Interviewer: The target is a bacterial LuxR family regulatory protein, with this sequence: MRTIPRGPQAATRAHPAGLTSRQADVLDLLAEGLTNAEIAERLVVSVRTVDHHVSTILGNLGVPSRRHASRLARTLASA

The starting binder is a nanobody, numbered sequentially rather than by an antibody scheme: QVQLVESGGGLVQAGGSLRLSCAASGRTDDILLTAWFRQAPGKEREFVAAVLNNGFAKYADSVKGRFTISRDNAKNTVFLQMNSLKPEDTAVYYCAALTGGRSYRSASDYDYWGQGTQVTVSS

Structure prediction before any mutation:
């Protein structure tokens, strides 16, 4: 039995690429083919906030583009 | 467009160690991750370990705790440190690079392959 604290979510332990929970959420939506505007709508944040997340995700993954990040996300999810 | 060259294989006693290297050259921009696979006689290539560009690593259960994959970005080189080697680790080890595809564990999804290096572990 384990009680999970309800504070800021830093659930990076299980993510295959070491992303934060929020970064992983954004990456999953990228891999589904959603635009930044659609992601912003889905997550109820500004498009500018999503732009920032995408830029940070590219740096964290060491990939040069959104397309590379999407491909990597799909590859990791299939395992 | 990408060339992968393995080195470091050889003959070793059980319980011993080897370090494999994989040097990448050419157009490496599109590589999403680099992996080691191995193939024993009469068997299919099996996944051993993979490393992402950011250094995050994945392992097959059979090698976890004994093998370590790493990368040296300055040299475009990926390493496989193999410790506590067992006779069942005997195989040709292949370096592979994935630029697309559906699964990092499936050999058929990798686009570039090295020539292979033999690792033989005697009992």

Where does it sit?

Designer: Against the target's helical residues Asn60, Leu61, His68, Arg71, Leu72, Thr75 and Leu76, and loops around Pro16, Ala17 and Gly62. CDR1 lies by His68, CDR2 reaches the loops, and CDR3 runs along Thr75 toward the chain's end. All structures and outcomes here come from a structural model, so they are plausible but unverified predictions.

Interviewer: What happens with leucine in place of Lys58 in CDR2 and glutamate in place of Thr99 in CDR3?

Designer: This mutant is predicted to improve binding and becomes the incumbent, the design to beat. Position 58 gives up a hydrogen bond to the target's Pro16 backbone and only grazes Leu76. Glu99 gains a backbone hydrogen bond to target Arg71, whose positive charge may also suit glutamate. The nanobody's Arg102 moves its backbone bond from Ser78 to Thr75. Neither mutation can be credited alone.

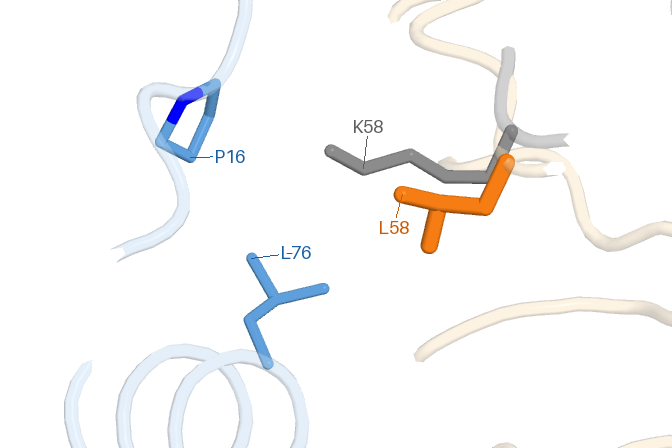
Leucine in place of Lys58 near target Pro16 and Leu76, with the old side chain gray, the new one orange and target residues blue. In every panel, a dashed line is a polar contact in that particular model; the text follows the consensus of the predictions, so the two can differ.

Interviewer: And glutamate in place of Asp30, arginine in place of Tyr104 and serine in place of Arg105?

Designer: They are predicted to impair binding severely. In the incumbent, Asp30 hydrogen-bonds to target His68, Tyr104 rests against Leu76 and Ala79, and Arg105 skims Ala79. The mutant has no reliable placement, so I can only suspect that arginine suits that nonpolar patch poorly.

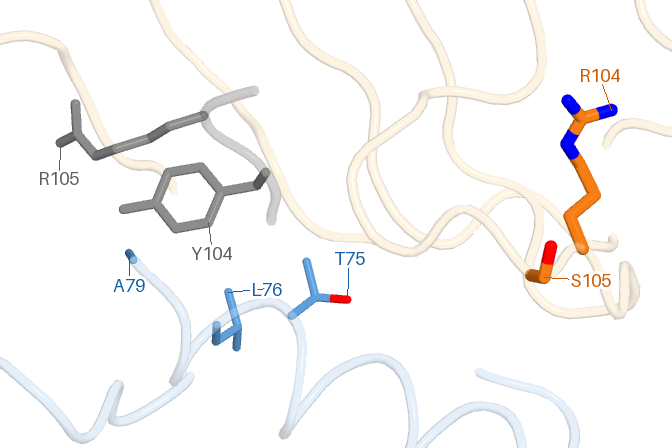
Arginine in place of Tyr104 and serine in place of Arg105, overlaid on the earlier pose beside target Thr75, Leu76 and Ala79.

Interviewer: What about lysine in place of Asp30 and proline in place of Asn53?

Designer: The pair is predicted to be deleterious. Lys30 loses the bond to target His68, and Pro53, which has no hydrogen bond donor, loses the one to the Gly62 backbone. Neighboring Asn54 also lets go of the target's Ala17 backbone.

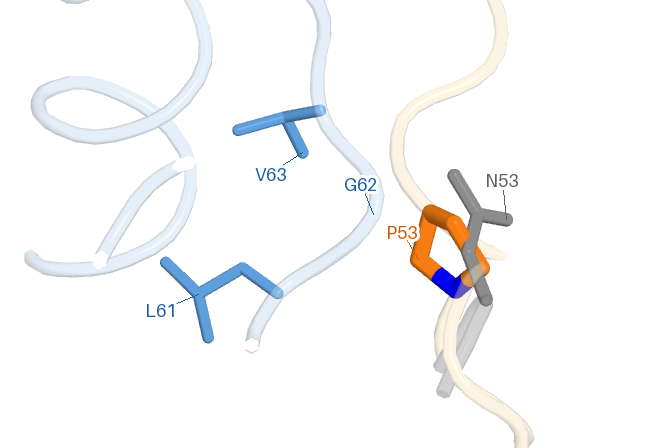
Proline in place of Asn53, with target Leu61, Gly62 and Val63.

Interviewer: Take tryptophan in place of Leu52, lysine in place of Asn54 and leucine in place of Gly100.

Designer: That is predicted to impair binding greatly, and the model cannot settle on a pose. Leu52 normally nestles against target Leu72 and Leu76, Asn54 bonds to the backbones of Ala17 and Asn60, and Gly100 brushes Arg71. Every replacement is larger, so crowding is plausible.

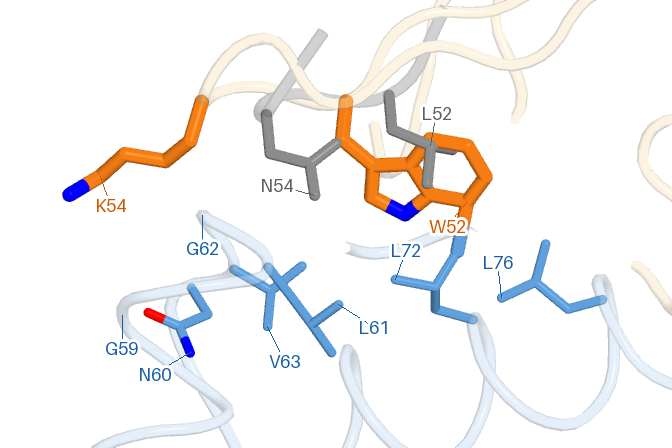
Tryptophan in place of Leu52 and lysine in place of Asn54, with target Gly59 through Val63, Leu72 and Leu76.

Interviewer: Arginine in place of Asn54, asparagine in place of Gly100 and aspartate in place of Tyr104?

Designer: This mutant is predicted to be strongly deleterious, with no dependable pose. Arginine may be too long to reproduce Asn54's bonds to the target backbone, and aspartate would bring charge to target Leu76. Position 100 also gains a side chain, so the cause stays open.

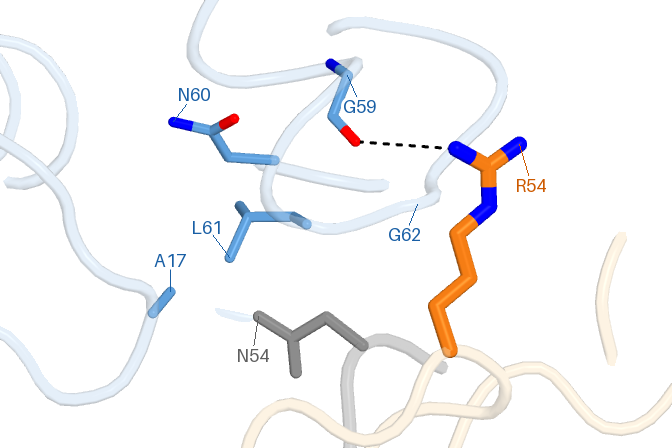
Arginine in place of Asn54, with target Ala17 and Gly59 through Gly62.

Interviewer: How about threonine in place of Asp29 in CDR1 and alanine in place of Phe56 in CDR2?

Designer: These are predicted to be beneficial, and both carry forward. Thr29, like the aspartate, only skirts target Pro64 and His68. Phe56 covers Pro16 and Ala17, whereas alanine keeps just Ala17, and the nanobody's Leu58 now meets Pro16. The ring seems dispensable, perhaps because that leucine takes over.

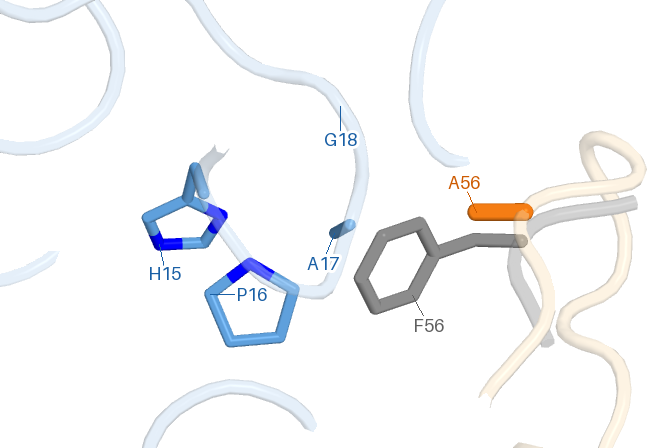
Alanine in place of Phe56, with target His15 through Gly18.

Interviewer: What of phenylalanine in place of Leu52 and tyrosine in place of Arg102?

Designer: They are predicted to impair binding sharply, leaving the placement uncertain. Leu52 fits among target Ala17, Leu72 and Leu76, where a rigid ring may not. Arg102 bonds to Thr75 through its backbone, which tyrosine could do in principle, though its effect is not separable here.

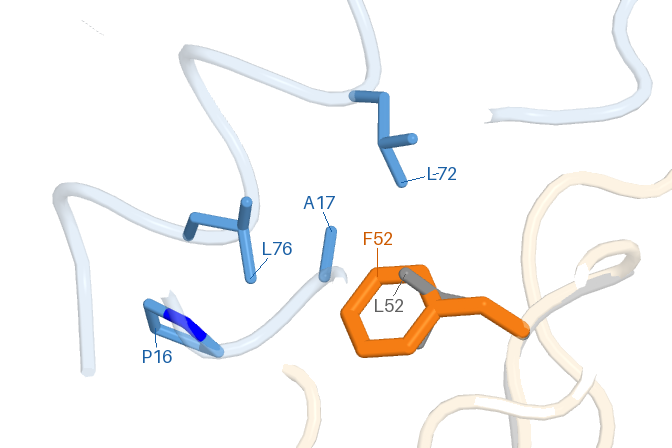
Phenylalanine in place of Leu52, with target Pro16, Ala17, Leu72 and Leu76.

Interviewer: Consider glutamate in place of Asp30, serine in place of Leu32 and serine in place of Ala56.

Designer: The combination is predicted to be highly deleterious. Glu30 keeps the bond to target His68, and new hydrogen bonds join Ser56 to Ala17 and Gly101 to Arg71. But where Leu32 spans target His68, Arg71 and Leu72, serine reaches only Leu72, and the nanobody's Leu98 leaves Thr75. I infer that the added bonds cannot repay the lost packing.

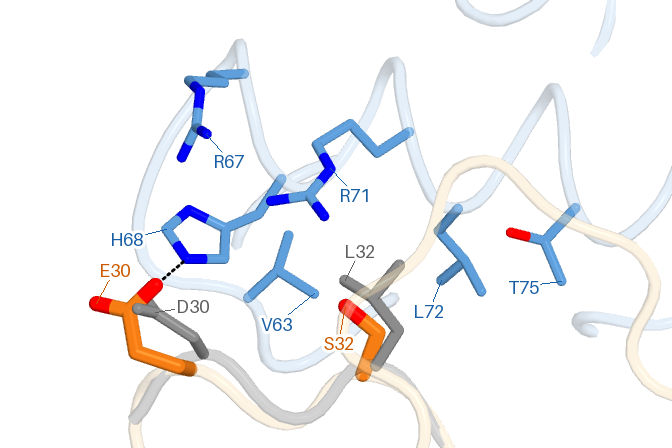
Serine in place of Leu32 and glutamate in place of Asp30, with target Val63, Arg67, His68, Arg71, Leu72 and Thr75.

Interviewer: And threonine in place of Leu52 with tyrosine in place of Leu58?

Designer: This is predicted to impair binding. Tyr58 keeps contact with target Pro16, bonds to its backbone and reaches Leu76, while the nanobody's Leu33 meets Leu72. Yet Thr52 loses Ala17 and Leu76 and scarcely reaches Leu72, probably leaving that hydrophobic patch underfilled.

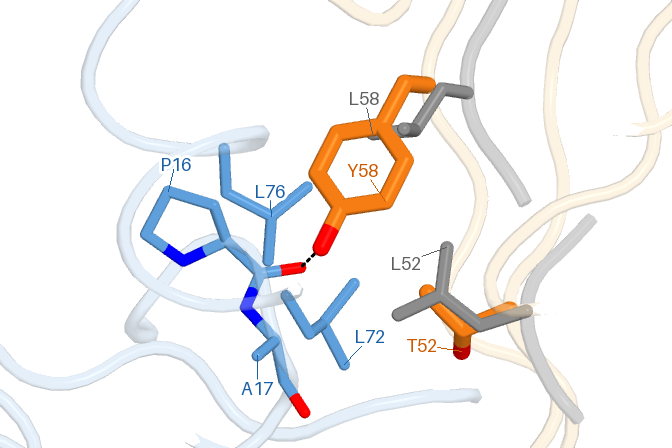
Tyrosine in place of Leu58 and threonine in place of Leu52, with target Pro16, Ala17, Leu72 and Leu76.

Interviewer: Isoleucine in place of Leu52 and tyrosine in place of Asn54?

Designer: Together they are predicted to be severely deleterious, and no clear pose emerges. Isoleucine branches nearer the backbone than leucine and may fit target Leu72 and Leu76 differently. Tyrosine removes the amide that bonds to Ala17 and Asn60. Either could be responsible.

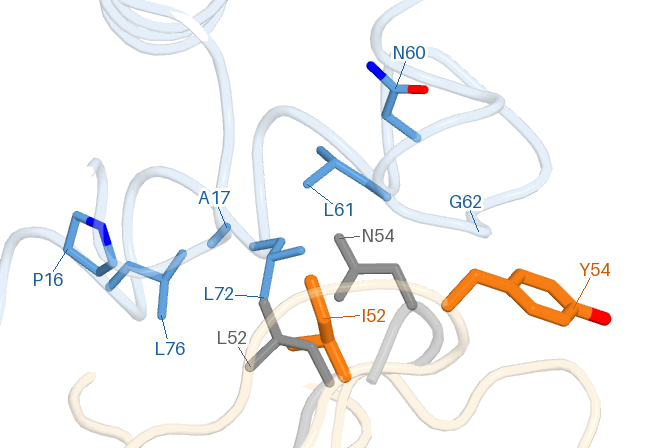
Isoleucine in place of Leu52 and tyrosine in place of Asn54, with target Pro16, Ala17, Asn60 through Gly62, Leu72 and Leu76.

Interviewer: What about tryptophan in place of Leu52 with valine in place of Leu58?

Designer: The mutant is predicted to impair binding heavily and cannot be placed reliably. Valine may fall short of target Pro16, but this repeat loss with tryptophan, now with Asn54 intact, suggests limited room beside Leu72 and Leu76.

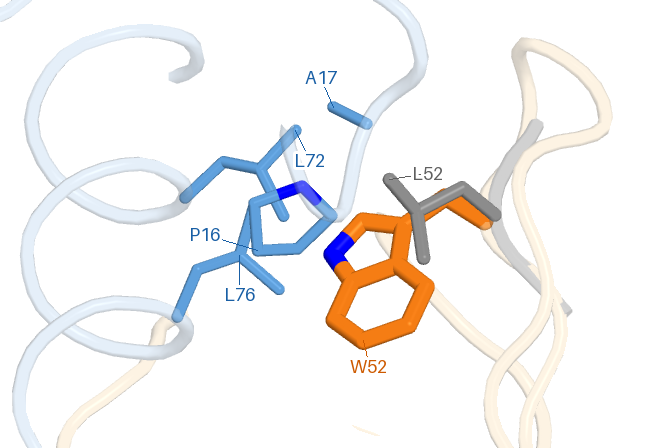
Tryptophan in place of Leu52, overlaid on the earlier pose beside target Pro16, Ala17, Leu72 and Leu76.

Interviewer: Now methionine in place of Leu52, phenylalanine in place of Leu98 and lysine in place of Arg102?

Designer: The three are predicted to improve binding, giving a new incumbent. Met52 retains target Ala17, Leu72 and Leu76, perhaps because it is hydrophobic, unbranched and flexible. Phe98 still lies against Thr75, and Lys102's backbone bonds to Ser78 as well as Thr75. Elsewhere in the nanobody, Leu33 gains Leu72, Tyr104 trades Leu76 contact for a backbone bond to Thr75, and Leu58 eases off Pro16. No single mutation can claim the gain.

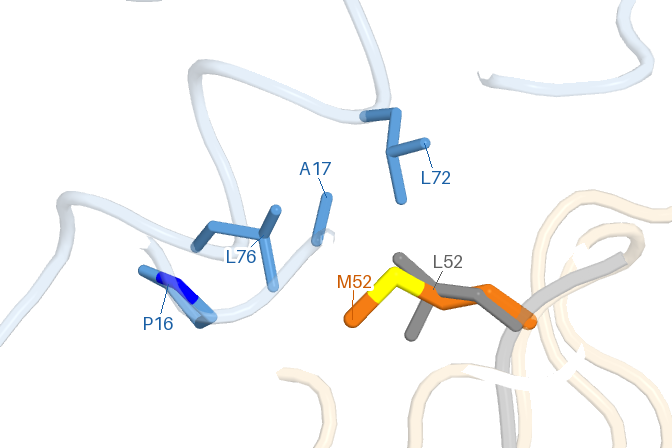
Methionine in place of Leu52, with target Pro16, Ala17, Leu72 and Leu76.

Interviewer: How do proline in place of Glu99 and arginine in place of Ser103 fare?

Designer: They are predicted to be strongly deleterious. Position 99 loses its backbone bond to target Arg71, possibly because proline constrains the loop. Position 103 stays peripheral, grazing Ser78 instead of Thr75. The nanobody's Gly101 gains a backbone bond to Thr75, while Tyr104 loses its own and simply leans there.

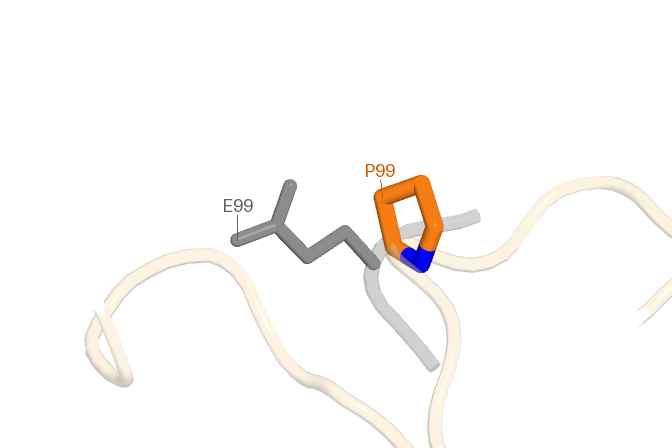
Proline in place of Glu99, with no target residue close enough to draw.

Interviewer: And isoleucine in place of Leu58 with glycine in place of Ser103?

Designer: That is predicted to impair binding. Ile58 sits more firmly on target Pro16, and Gly103 and Gly101 gain backbone bonds to Ser78 and Thr75, respectively. However, Lys102 and Tyr104 lose their bonds to Thr75, and Leu33 leaves target Leu72. Glycine may loosen CDR3, though these mixed changes give no clear explanation.

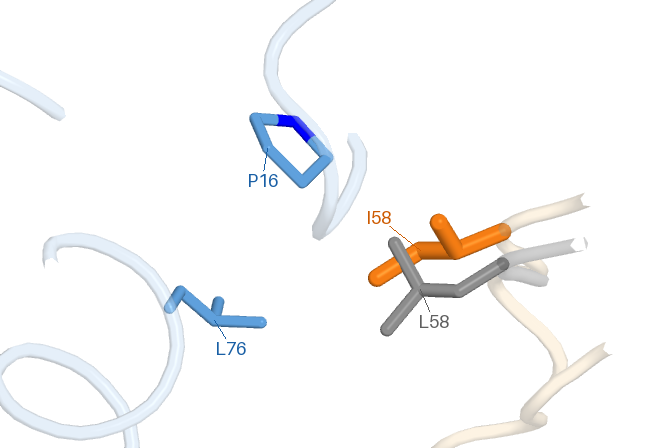
Isoleucine in place of Leu58, with target Pro16 and Leu76.

Interviewer: Aspartate in place of Leu32 and aspartate in place of Glu99?

Designer: This pair is predicted to be very deleterious, with no trustworthy pose. Despite nearby target Arg71, aspartate probably cannot replace Leu32's nonpolar contact with His68, Arg71 and Leu72. Shortening Glu99 might also disturb its backbone bond to Arg71.

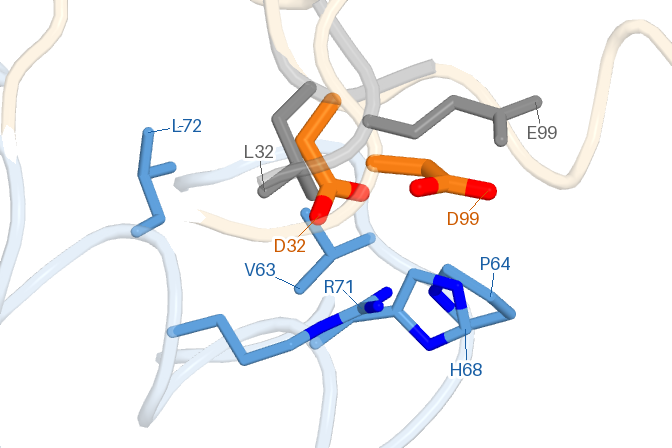
Aspartate in place of Leu32 and of Glu99, with target Val63, Pro64, His68, Arg71 and Leu72.

Interviewer: What about tryptophan in place of Leu33 and glutamine in place of Lys102?

Designer: They are predicted to impair binding drastically, and the pose is unresolved. Leu33 touches target Leu72, where tryptophan may be too bulky. Lys102 bonds to Thr75 and Ser78 through its backbone, so those contacts do not explain any need for lysine.

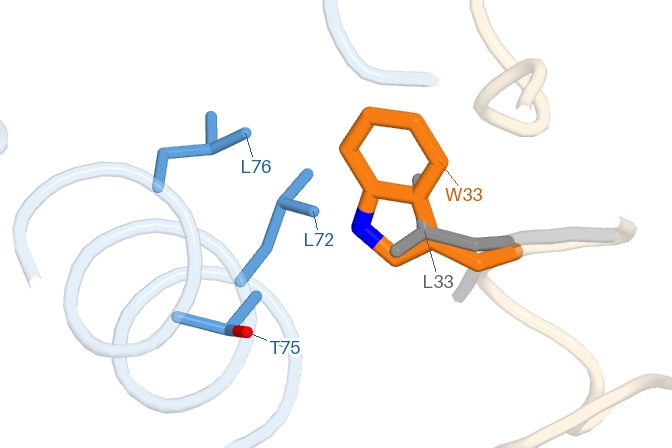
Tryptophan in place of Leu33, overlaid on the earlier pose beside target Leu72, Thr75 and Leu76.

Interviewer: And alanine in place of Asp30 with tyrosine in place of Phe98?

Designer: The mutant is predicted to be strongly deleterious. Tyr98 keeps contact with target Thr75 and adds a hydrogen bond, but Ala30 cannot bond to His68. Leu33 and Met52 both leave target Leu72, and Lys102 loses its Thr75 bond, suggesting a wider shift across the interface.

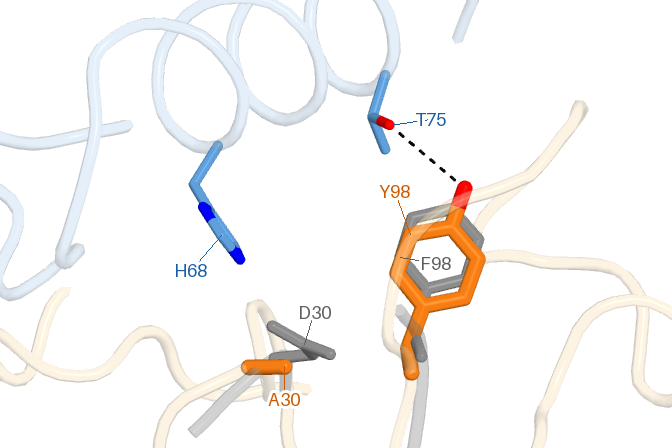
Tyrosine in place of Phe98 and alanine in place of Asp30, with target His68 and Thr75.

Interviewer: Which design comes out best?

Designer: The incumbent, which carries Thr29, Met52, Ala56, Leu58, Phe98, Glu99 and Lys102. It is predicted to bind far better than the start, with moderate confidence in its interface. Its sequence is: QVQLVESGGGLVQAGGSLRLSCAASGRTTDILLTAWFRQAPGKEREFVAAVMNNGAALYADSVKGRFTISRDNAKNTVFLQMNSLKPEDTAVYYCAAFEGGKSYRSASDYDYWGQGTQVTVSS

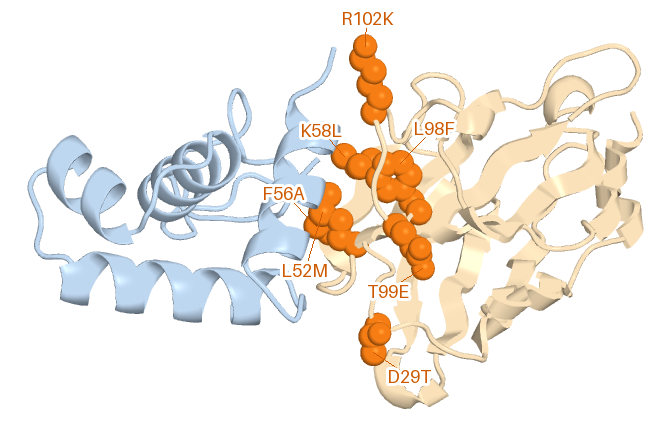
The final complex, with the target pale blue, the binder pale orange and side chains that differ from the start as orange spheres.

Interviewer: What does this target want from a binder?

Designer: The predictions favor medium-sized hydrophobic side chains around target Leu72 and Leu76: leucine at nanobody positions 32 and 33, and methionine or leucine at 52. Around that core, they favor Asp30 bonding to target His68, and Asn53 and Asn54 bonding to the target backbone at Gly62, Ala17 and Asn60. Alanine suffices at 56. In CDR3, they favor a nonpolar residue at 98 against target Thr75, and a loop whose backbone at 99, 102 and 104 bonds to Arg71, Thr75 and Ser78.

They disfavor aromatic rings at 33 and 52, threonine or isoleucine at 52, polar residues at 32, proline at 53 or 99, and replacing Asp30 or Asn54. Extra hydrogen bonds do not rescue mutants that lose core packing. Since the mutations always come in groups, each single-position preference remains an inference.